# Minibinder mutants against a Pseudomonas CdiI immunity protein

The target was a CdiI immunity protein domain-containing protein from Pseudomonas.

Target sequence: MYEYVEYVLANYFNVAIGYSEGEAVSILRVHLASNPTLFIGVRAHVKRAFGDENFSWKEALSRNDVVTFESESEAREYAQNLLWSQVLKL

Starting binder sequence: SQHEQLLNKMAGLLQETRKKERQTSFKVSKDPGNEKLRRLAELFAKAADLLKKTVTILKTQPNFAIALGQTTPLRKEAQETLEEAAAVES

Structure prediction before any mutation:
């Protein structure tokens, strides 16, 4: 279970929150800069989740009402661009 | 109430539109020369912005008659934008 991954998907990128994608990235980055515990947790869990062959990005994005993709590879590419690249600048 | 019913309807439409925007914008990033996808992404982004303004007014204006008057032109333009998106998709 990657609780920090679930947390950011549910509380920033869930469409019910109402942010555009760019707004959500910007707000999350401000919160990560001001909360070291959150930043450490998010960075660690994102890195581990991308290395975990048993973690489904397609399912994670869908269950948190972020976006739905038909293929696991598309969902993984989307999540990599969003969390790895835009949010964490890795 | 009619206020709550309208808010829920517009919030649901915003959520659906945001998911379409995210799907389409991701596809554009993978196929940047695709004019149809670029136009769709622009239309979904525009509709989502109009619906966000609508939802914000409905959440913050307690007088329904005023909220309805302020949101009617935004809702009309969002609907027209989504109709254009449907035509581009077809």
């Amino acid at each position: 279970m990657y609780e920090y991954v679930e947390y950011v998907l549910a509380n920033y990128f869930n469409v019910a929150i109402g942010y555009s994608e760019g707004e959500a990235v910007s707000i999350l980055r401000v919160h990560l800069a001001s909360n070291p515990t959150l930043f450490i947790g998010v960075r660690a869990h994102v890195k581990r989740a991308f290395g975990d062959e048993n973690f489904s990005w397609k399912e994670a994005l869908s269950r948190n009402d972020v976006v739905t993709f038909e293929s696991e590879s598309e969902a993984r590419e989307y999540a990599q661009n969003l969390l790895w690249s835009q949010v964490l600048k890795l | 109430s009619q206020h709550e019913q309208l808010l829920n309807k517009m919030a649901g439409l915003l959520q659906e539109t945001r998911k379409k925007e995210r799907q389409t914008s991701f596809k554009v990033s993978k196929d940047p020369g695709n004019e149809k996808l670029r136009r769709l992404a622009e239309l979904f982004a525009k509709a989502a912005d109009l619906l966000k303004k609508t939802v914000t007014i409905l959440k913050t204006q307690p007088n329904f008659a005023i909220a309805l008057g302020q949101t009617t032109p935004l809702r009309k333009e969002a609907q027209e934008t989504l109709e254009e998106a449907a035509a581009v998709e077809s």

All structures and binding effects described here came from computation, not measurement.

## Helix 1 along the target's loops

The first mutant, K19L, replaced binder Lys19, which lay against target Val15 and formed a salt bridge with Asp65. It was predicted to weaken binding, so the starting design remained the parent sequence. Leu19 touched target Val67 instead, apparently a poor exchange for the charge pair.

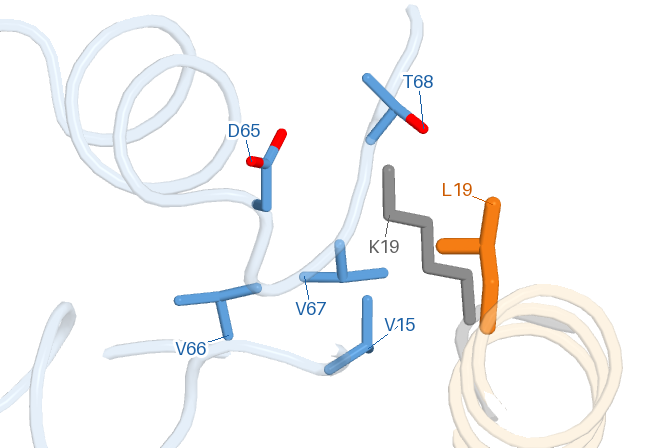
K19L near target Val15, Asp65 and Val67, with the old side chain gray, the new one orange and target residues blue. Only one of the repeated predictions is pictured each time, with dashes for its possible hydrogen bonds; the description keeps to bonds found in a majority of the models.

Binder Phe26 nestled among target Phe69, Glu74, Glu77 and Tyr78. The F26E mutant was far less likely to bind, by the model. No reliable pose emerged; a carboxylate probably suited neither the aromatic rings nor the neighboring acids.

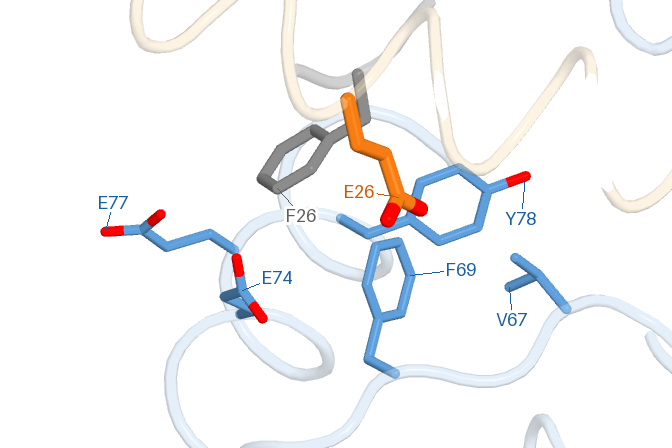
F26E laid onto the parent's pose, near target Phe69, Glu74, Glu77 and Tyr78.

Q23S shortened binder Gln23, which touched target Val67 and hydrogen-bonded to the Thr68 backbone. Predicted binding was essentially unchanged, and the mutation was not kept. Ser23 met target Phe69, suggesting that the glutamine's hydrogen bond was dispensable.

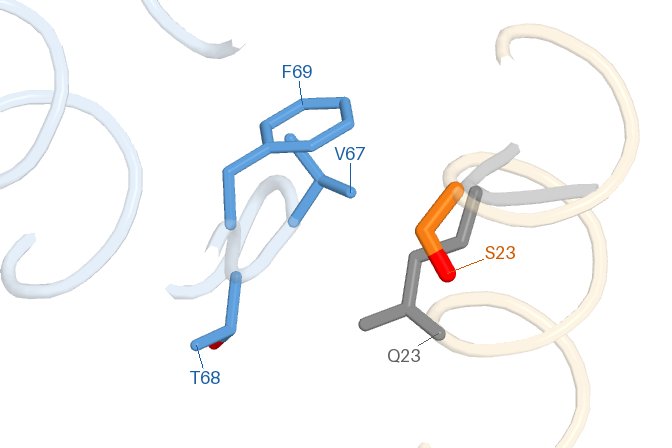
Q23S beside target Val67, Thr68 and Phe69.

R22W replaced binder Arg22, which hydrogen-bonded to the backbone of target Phe13 and Val66 and rested on Val67. The model predicted weaker binding. Trp22 spread across target Phe13, Val15, Ser20, Glu21, Val66 and Val67, but broader contact seemingly could not replace arginine's bonds to the backbone.

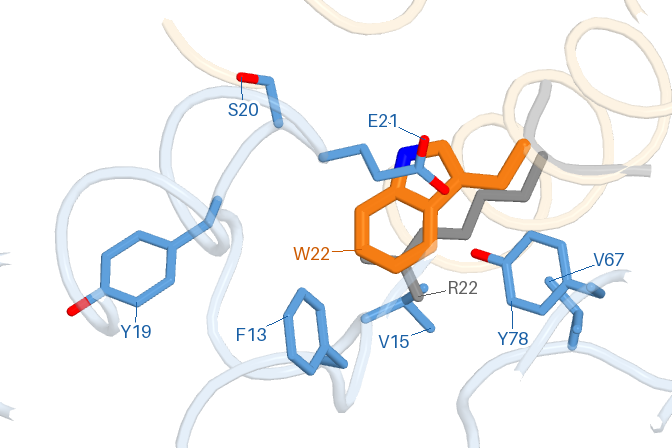
R22W among target Phe13, Val15, Ser20, Glu21 and Val67.

K19G and K52R together changed the binder lysine paired with target Asp65 and, on helix 2, the lysine hydrogen-bonded to the target's Gly18 backbone. Binding was predicted to weaken greatly. Gly19 only grazed target Val15 and Val67, while Arg52 traded the backbone bond for a salt bridge with target Glu23. Glycine may have cost both contact and helix stability, though this mutant did not separate the mutations.

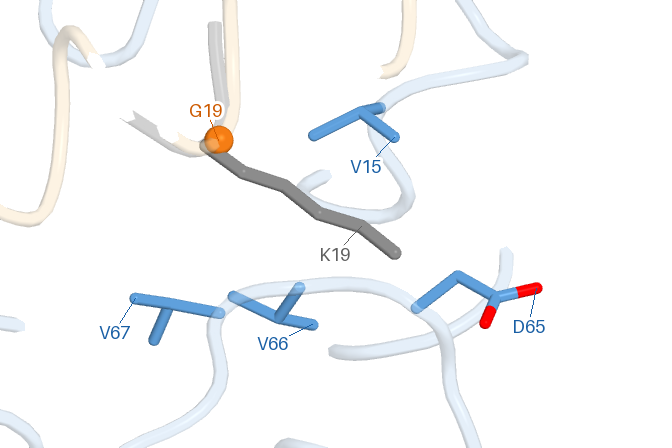
K19G near target Val15, Asp65, Val66 and Val67.

## Helix 1 facing the target's acidic and aromatic patch

K27R altered binder Lys27, which had no persistent contact with the target. The mutation was predicted to strengthen binding and became part of the parent sequence. Arg27 formed salt bridges with target Glu70 and Glu74, and binder Gln23 shifted from target Val67 to Phe69. Since the charge was unchanged, arginine's reach and broad guanidinium group probably made the difference.

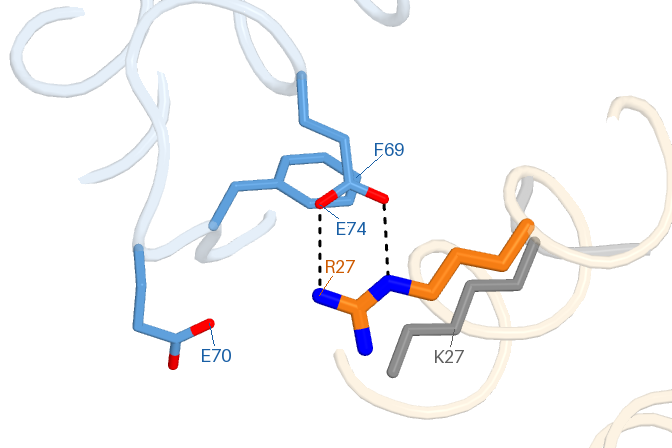
K27R beside target Phe69, Glu70 and Glu74.

F26Y added a hydroxyl to the binder ring seated among target Phe69, Glu74, Glu77 and Tyr78. By the model, this mutant was less likely to bind than the new parent sequence. Tyr26 kept those neighbors and hydrogen-bonded to Glu77, but binder Arg27 lost its salt bridges. Accommodating the hydroxyl may have disturbed the local fit.

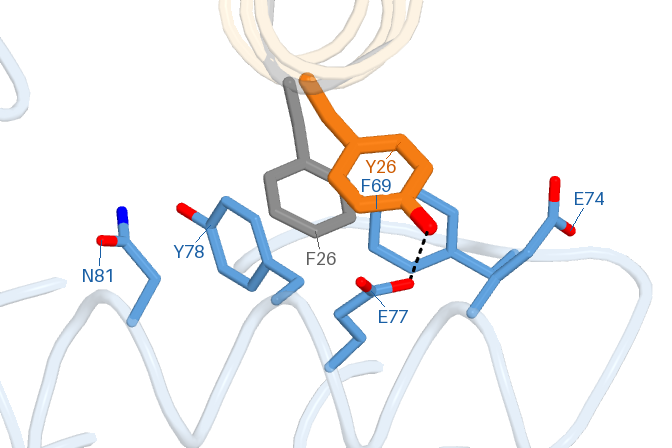
F26Y among target Phe69, Glu74, Glu77, Tyr78 and Asn81.

R22E and F26W changed binder Arg22, bonded to the target backbone, and Phe26, in the aromatic patch. Predicted binding fell sharply. The complex could not be modelled with confidence; charge reversal, the larger ring or both could have been responsible.

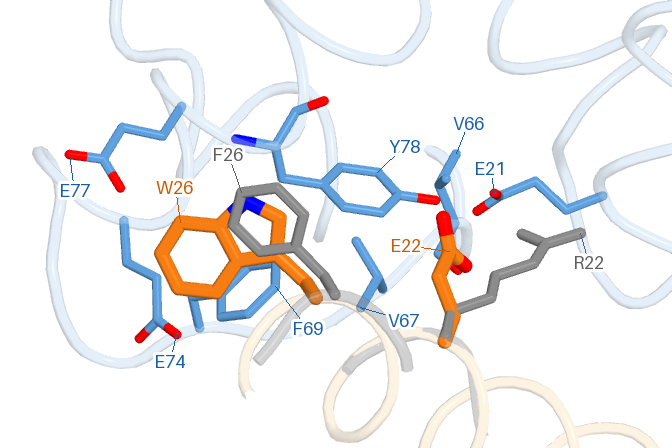
R22E and F26W laid onto the parent's pose, near target Glu21, Val66, Phe69 and Tyr78.

K19G was next combined with R27Y, replacing the binder's partners for target Asp65 and for Glu70 and Glu74, respectively. The model rated this mutant much less likely to bind. Gly19 scarcely reached target Val15, whereas Tyr27 lay against Phe69 and Glu74 and hydrogen-bonded to the latter. The missing side chain at position 19 seemed the likelier cause.

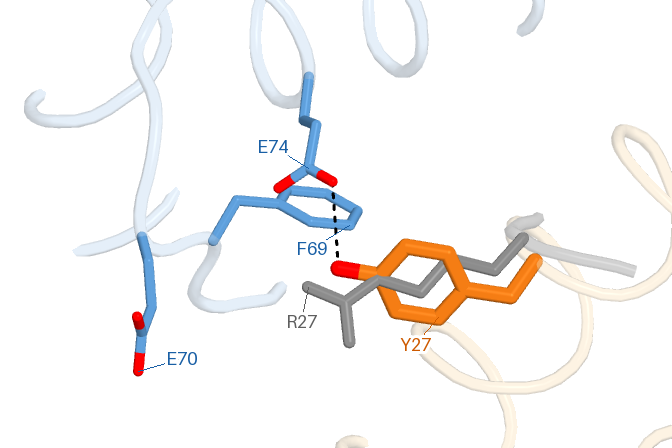
R27Y beside target Phe69, Glu70 and Glu74.

Another mutant paired Q15K with R27Y; binder Gln15 had touched target Val15 and Ala16, and Arg27 had bridged to Glu70 and Glu74. The pair was predicted to weaken binding. Lys15 kept its neighbors and added a salt bridge with target Asp65, while Tyr27 sat as before. These contacts did not readily explain the decline.

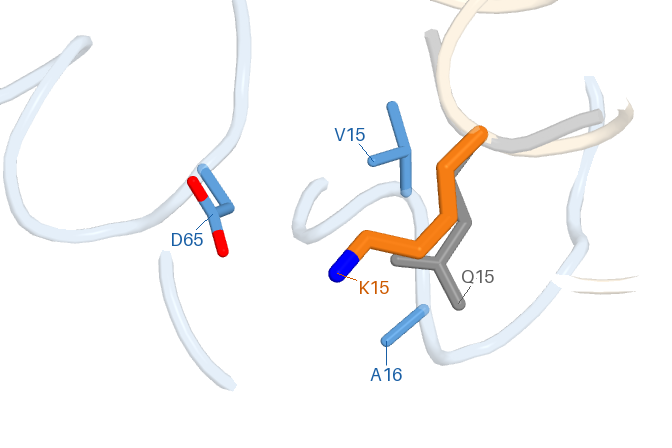
Q15K near target Val15, Ala16 and Asp65.

## The middle of helix 1 and its flanks

R22G and F26L shrank binder Arg22, which reached the backbone of target Phe13 and Val66, and Phe26, which lay against Phe69 and Tyr78. Much weaker binding was predicted. No dependable pose was found, plausibly because glycine offered no side-chain hydrogen bonds and leucine no flat ring.

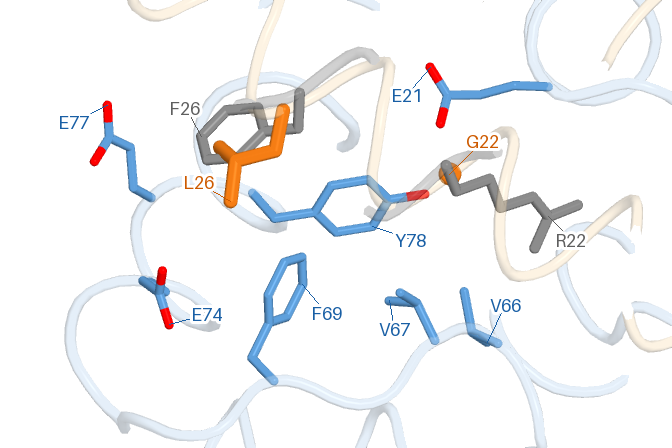
R22G and F26L near target Val66, Val67, Phe69 and Tyr78.

R22M alone exchanged the same backbone-bonded binder arginine for methionine. This mutant was far less likely to bind, by the model, and its placement was uncertain. Methionine is long and flexible but has no side-chain hydrogen-bond donor, so length alone appeared insufficient.

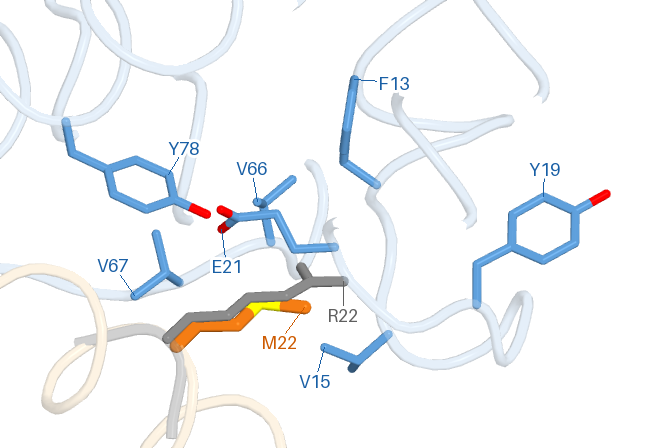
R22M among target Phe13, Val15, Tyr19, Val66 and Val67.

R22V and R27D replaced the binder arginines that engaged the target backbone and target Glu70 and Glu74. Together they were predicted to weaken binding severely. There was no trustworthy pose to inspect, but valine could not have supplied arginine's hydrogen bonds, and aspartate probably repelled the glutamates.

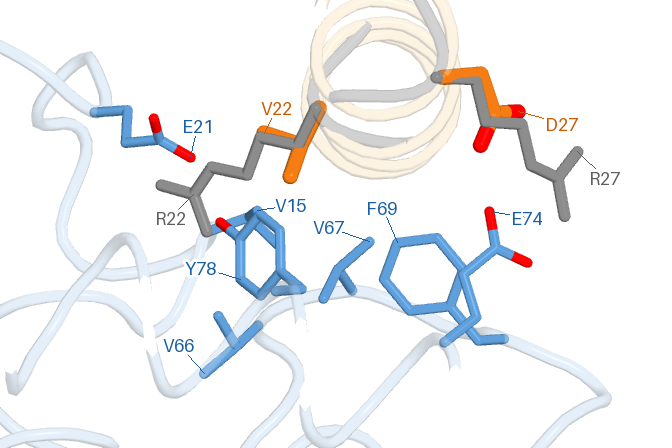
R22V and R27D laid onto the parent's pose, near target Val66, Val67, Phe69 and Glu74.

Q15M and F26Q changed binder Gln15, beside target Val15 and Ala16, and Phe26, in the aromatic patch. Modelled binding dropped steeply. Met15 preserved the old contacts, but Gln26 retained only target Phe69 and Tyr78, and binder Arg27 lost its salt bridges. That pattern pointed toward the missing ring, although Q15M was never tested alone.

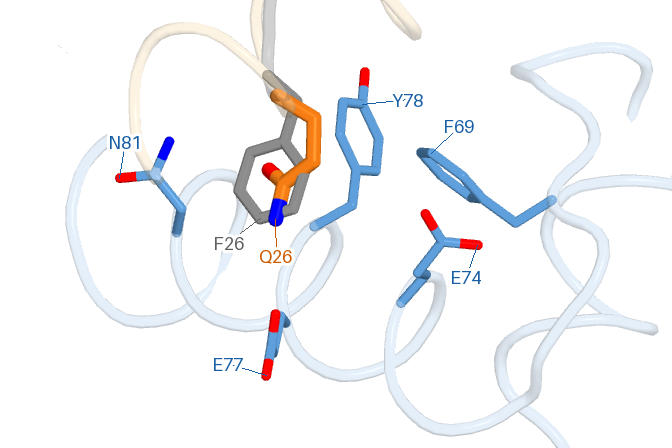
F26Q among target Phe69, Glu74, Glu77 and Tyr78.

R27Y by itself replaced the binder arginine paired with target Glu70 and Glu74. Predicted binding held about level, and the parent sequence kept Arg27. Tyr27 again leaned on target Phe69 and hydrogen-bonded to Glu74, while binder Arg22 gained a bond to the target's Tyr19 backbone, perhaps offsetting the lost salt bridges. This implicated K19G and Q15K in the earlier mutants containing R27Y.

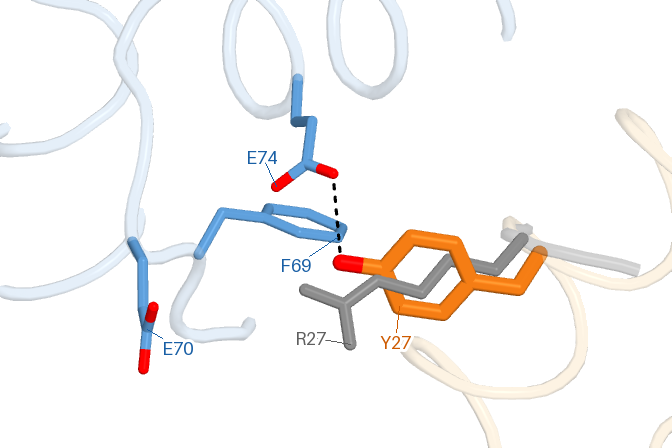
R27Y near target Phe69, Glu70 and Glu74.

## The rim of the interface and beyond

R75M changed binder Arg75 on helix 3, which made no lasting target contact. The model found no appreciable change in binding, and the mutation was not carried forward. Met75 also stayed clear of the target, presumably too distant to matter.

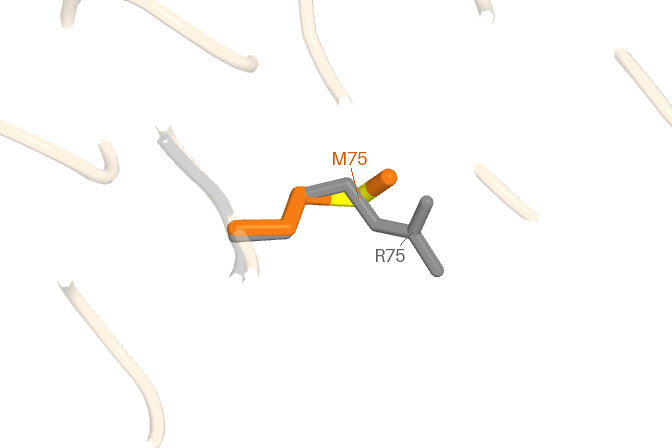
R75M, with no target residue close enough to be drawn.

L14A and K52Q changed binder Leu14, which had no consistent target contact, and Lys52, hydrogen-bonded to the target's Gly18 backbone. The mutant was more likely to bind, by the model, and both mutations were kept. Ala14 remained out of contact, Gln52 rested against Gly18, and binder Arg22 gained a hydrogen bond to the target's Tyr19 backbone. The binder may have settled more comfortably against that loop, but the contacts gave no clear explanation, and neither mutation could be credited alone.

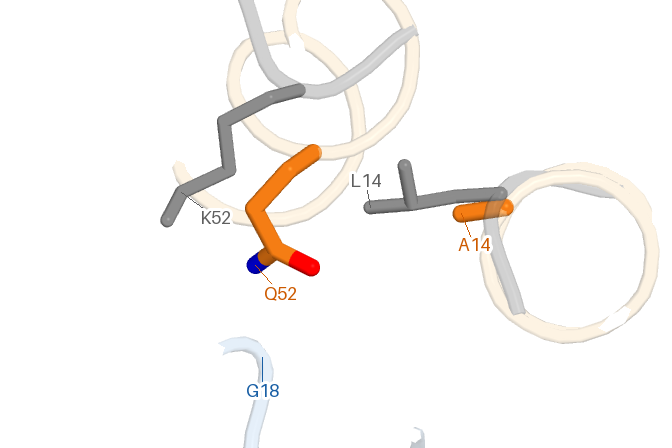
K52Q and L14A, with target Gly18.

## The whole interface

The best design carried L14A, K27R and K52Q. Its interface was modelled with confidence, and it was predicted to be far more likely to bind than the starting design.

Final binder sequence: SQHEQLLNKMAGLAQETRKKERQTSFRVSKDPGNEKLRRLAELFAKAADLLQKTVTILKTQPNFAIALGQTTPLRKEAQETLEEAAAVES

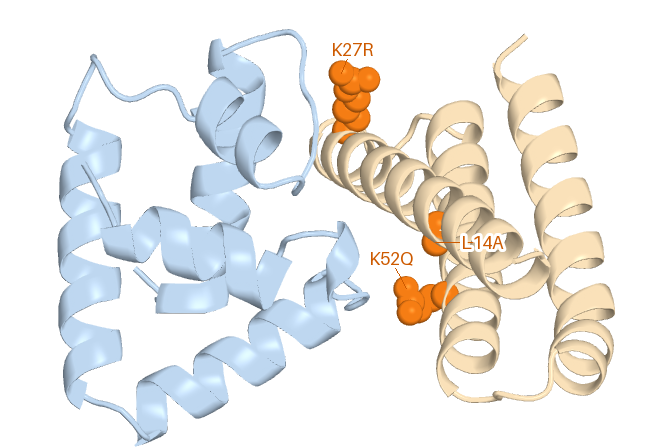
The final complex, with the target pale blue, the binder pale orange and side chains that differ from the start as orange spheres.

The predictions favored an interface carried by helix 1, with arginine at binder position 22 to hydrogen-bond to the target backbone and phenylalanine at 26 to fit against target Phe69 and Tyr78. On either side, they favored lysine at 19 to pair with target Asp65, and a side chain at 27 able to engage Glu74: arginine, or about equally tyrosine. Alanine at 14 and glutamine at 52 were favored as a pair, while serine at 23 and methionine at 75 were tolerated.

The predictions argued against hydrophobic replacements for binder Arg22, against glutamate or even tyrosine at 26, and against leucine or glycine at 19. Lysine at 15, glutamine at 26 and aspartate at 27 also looked worth avoiding, though each appeared only alongside another mutation.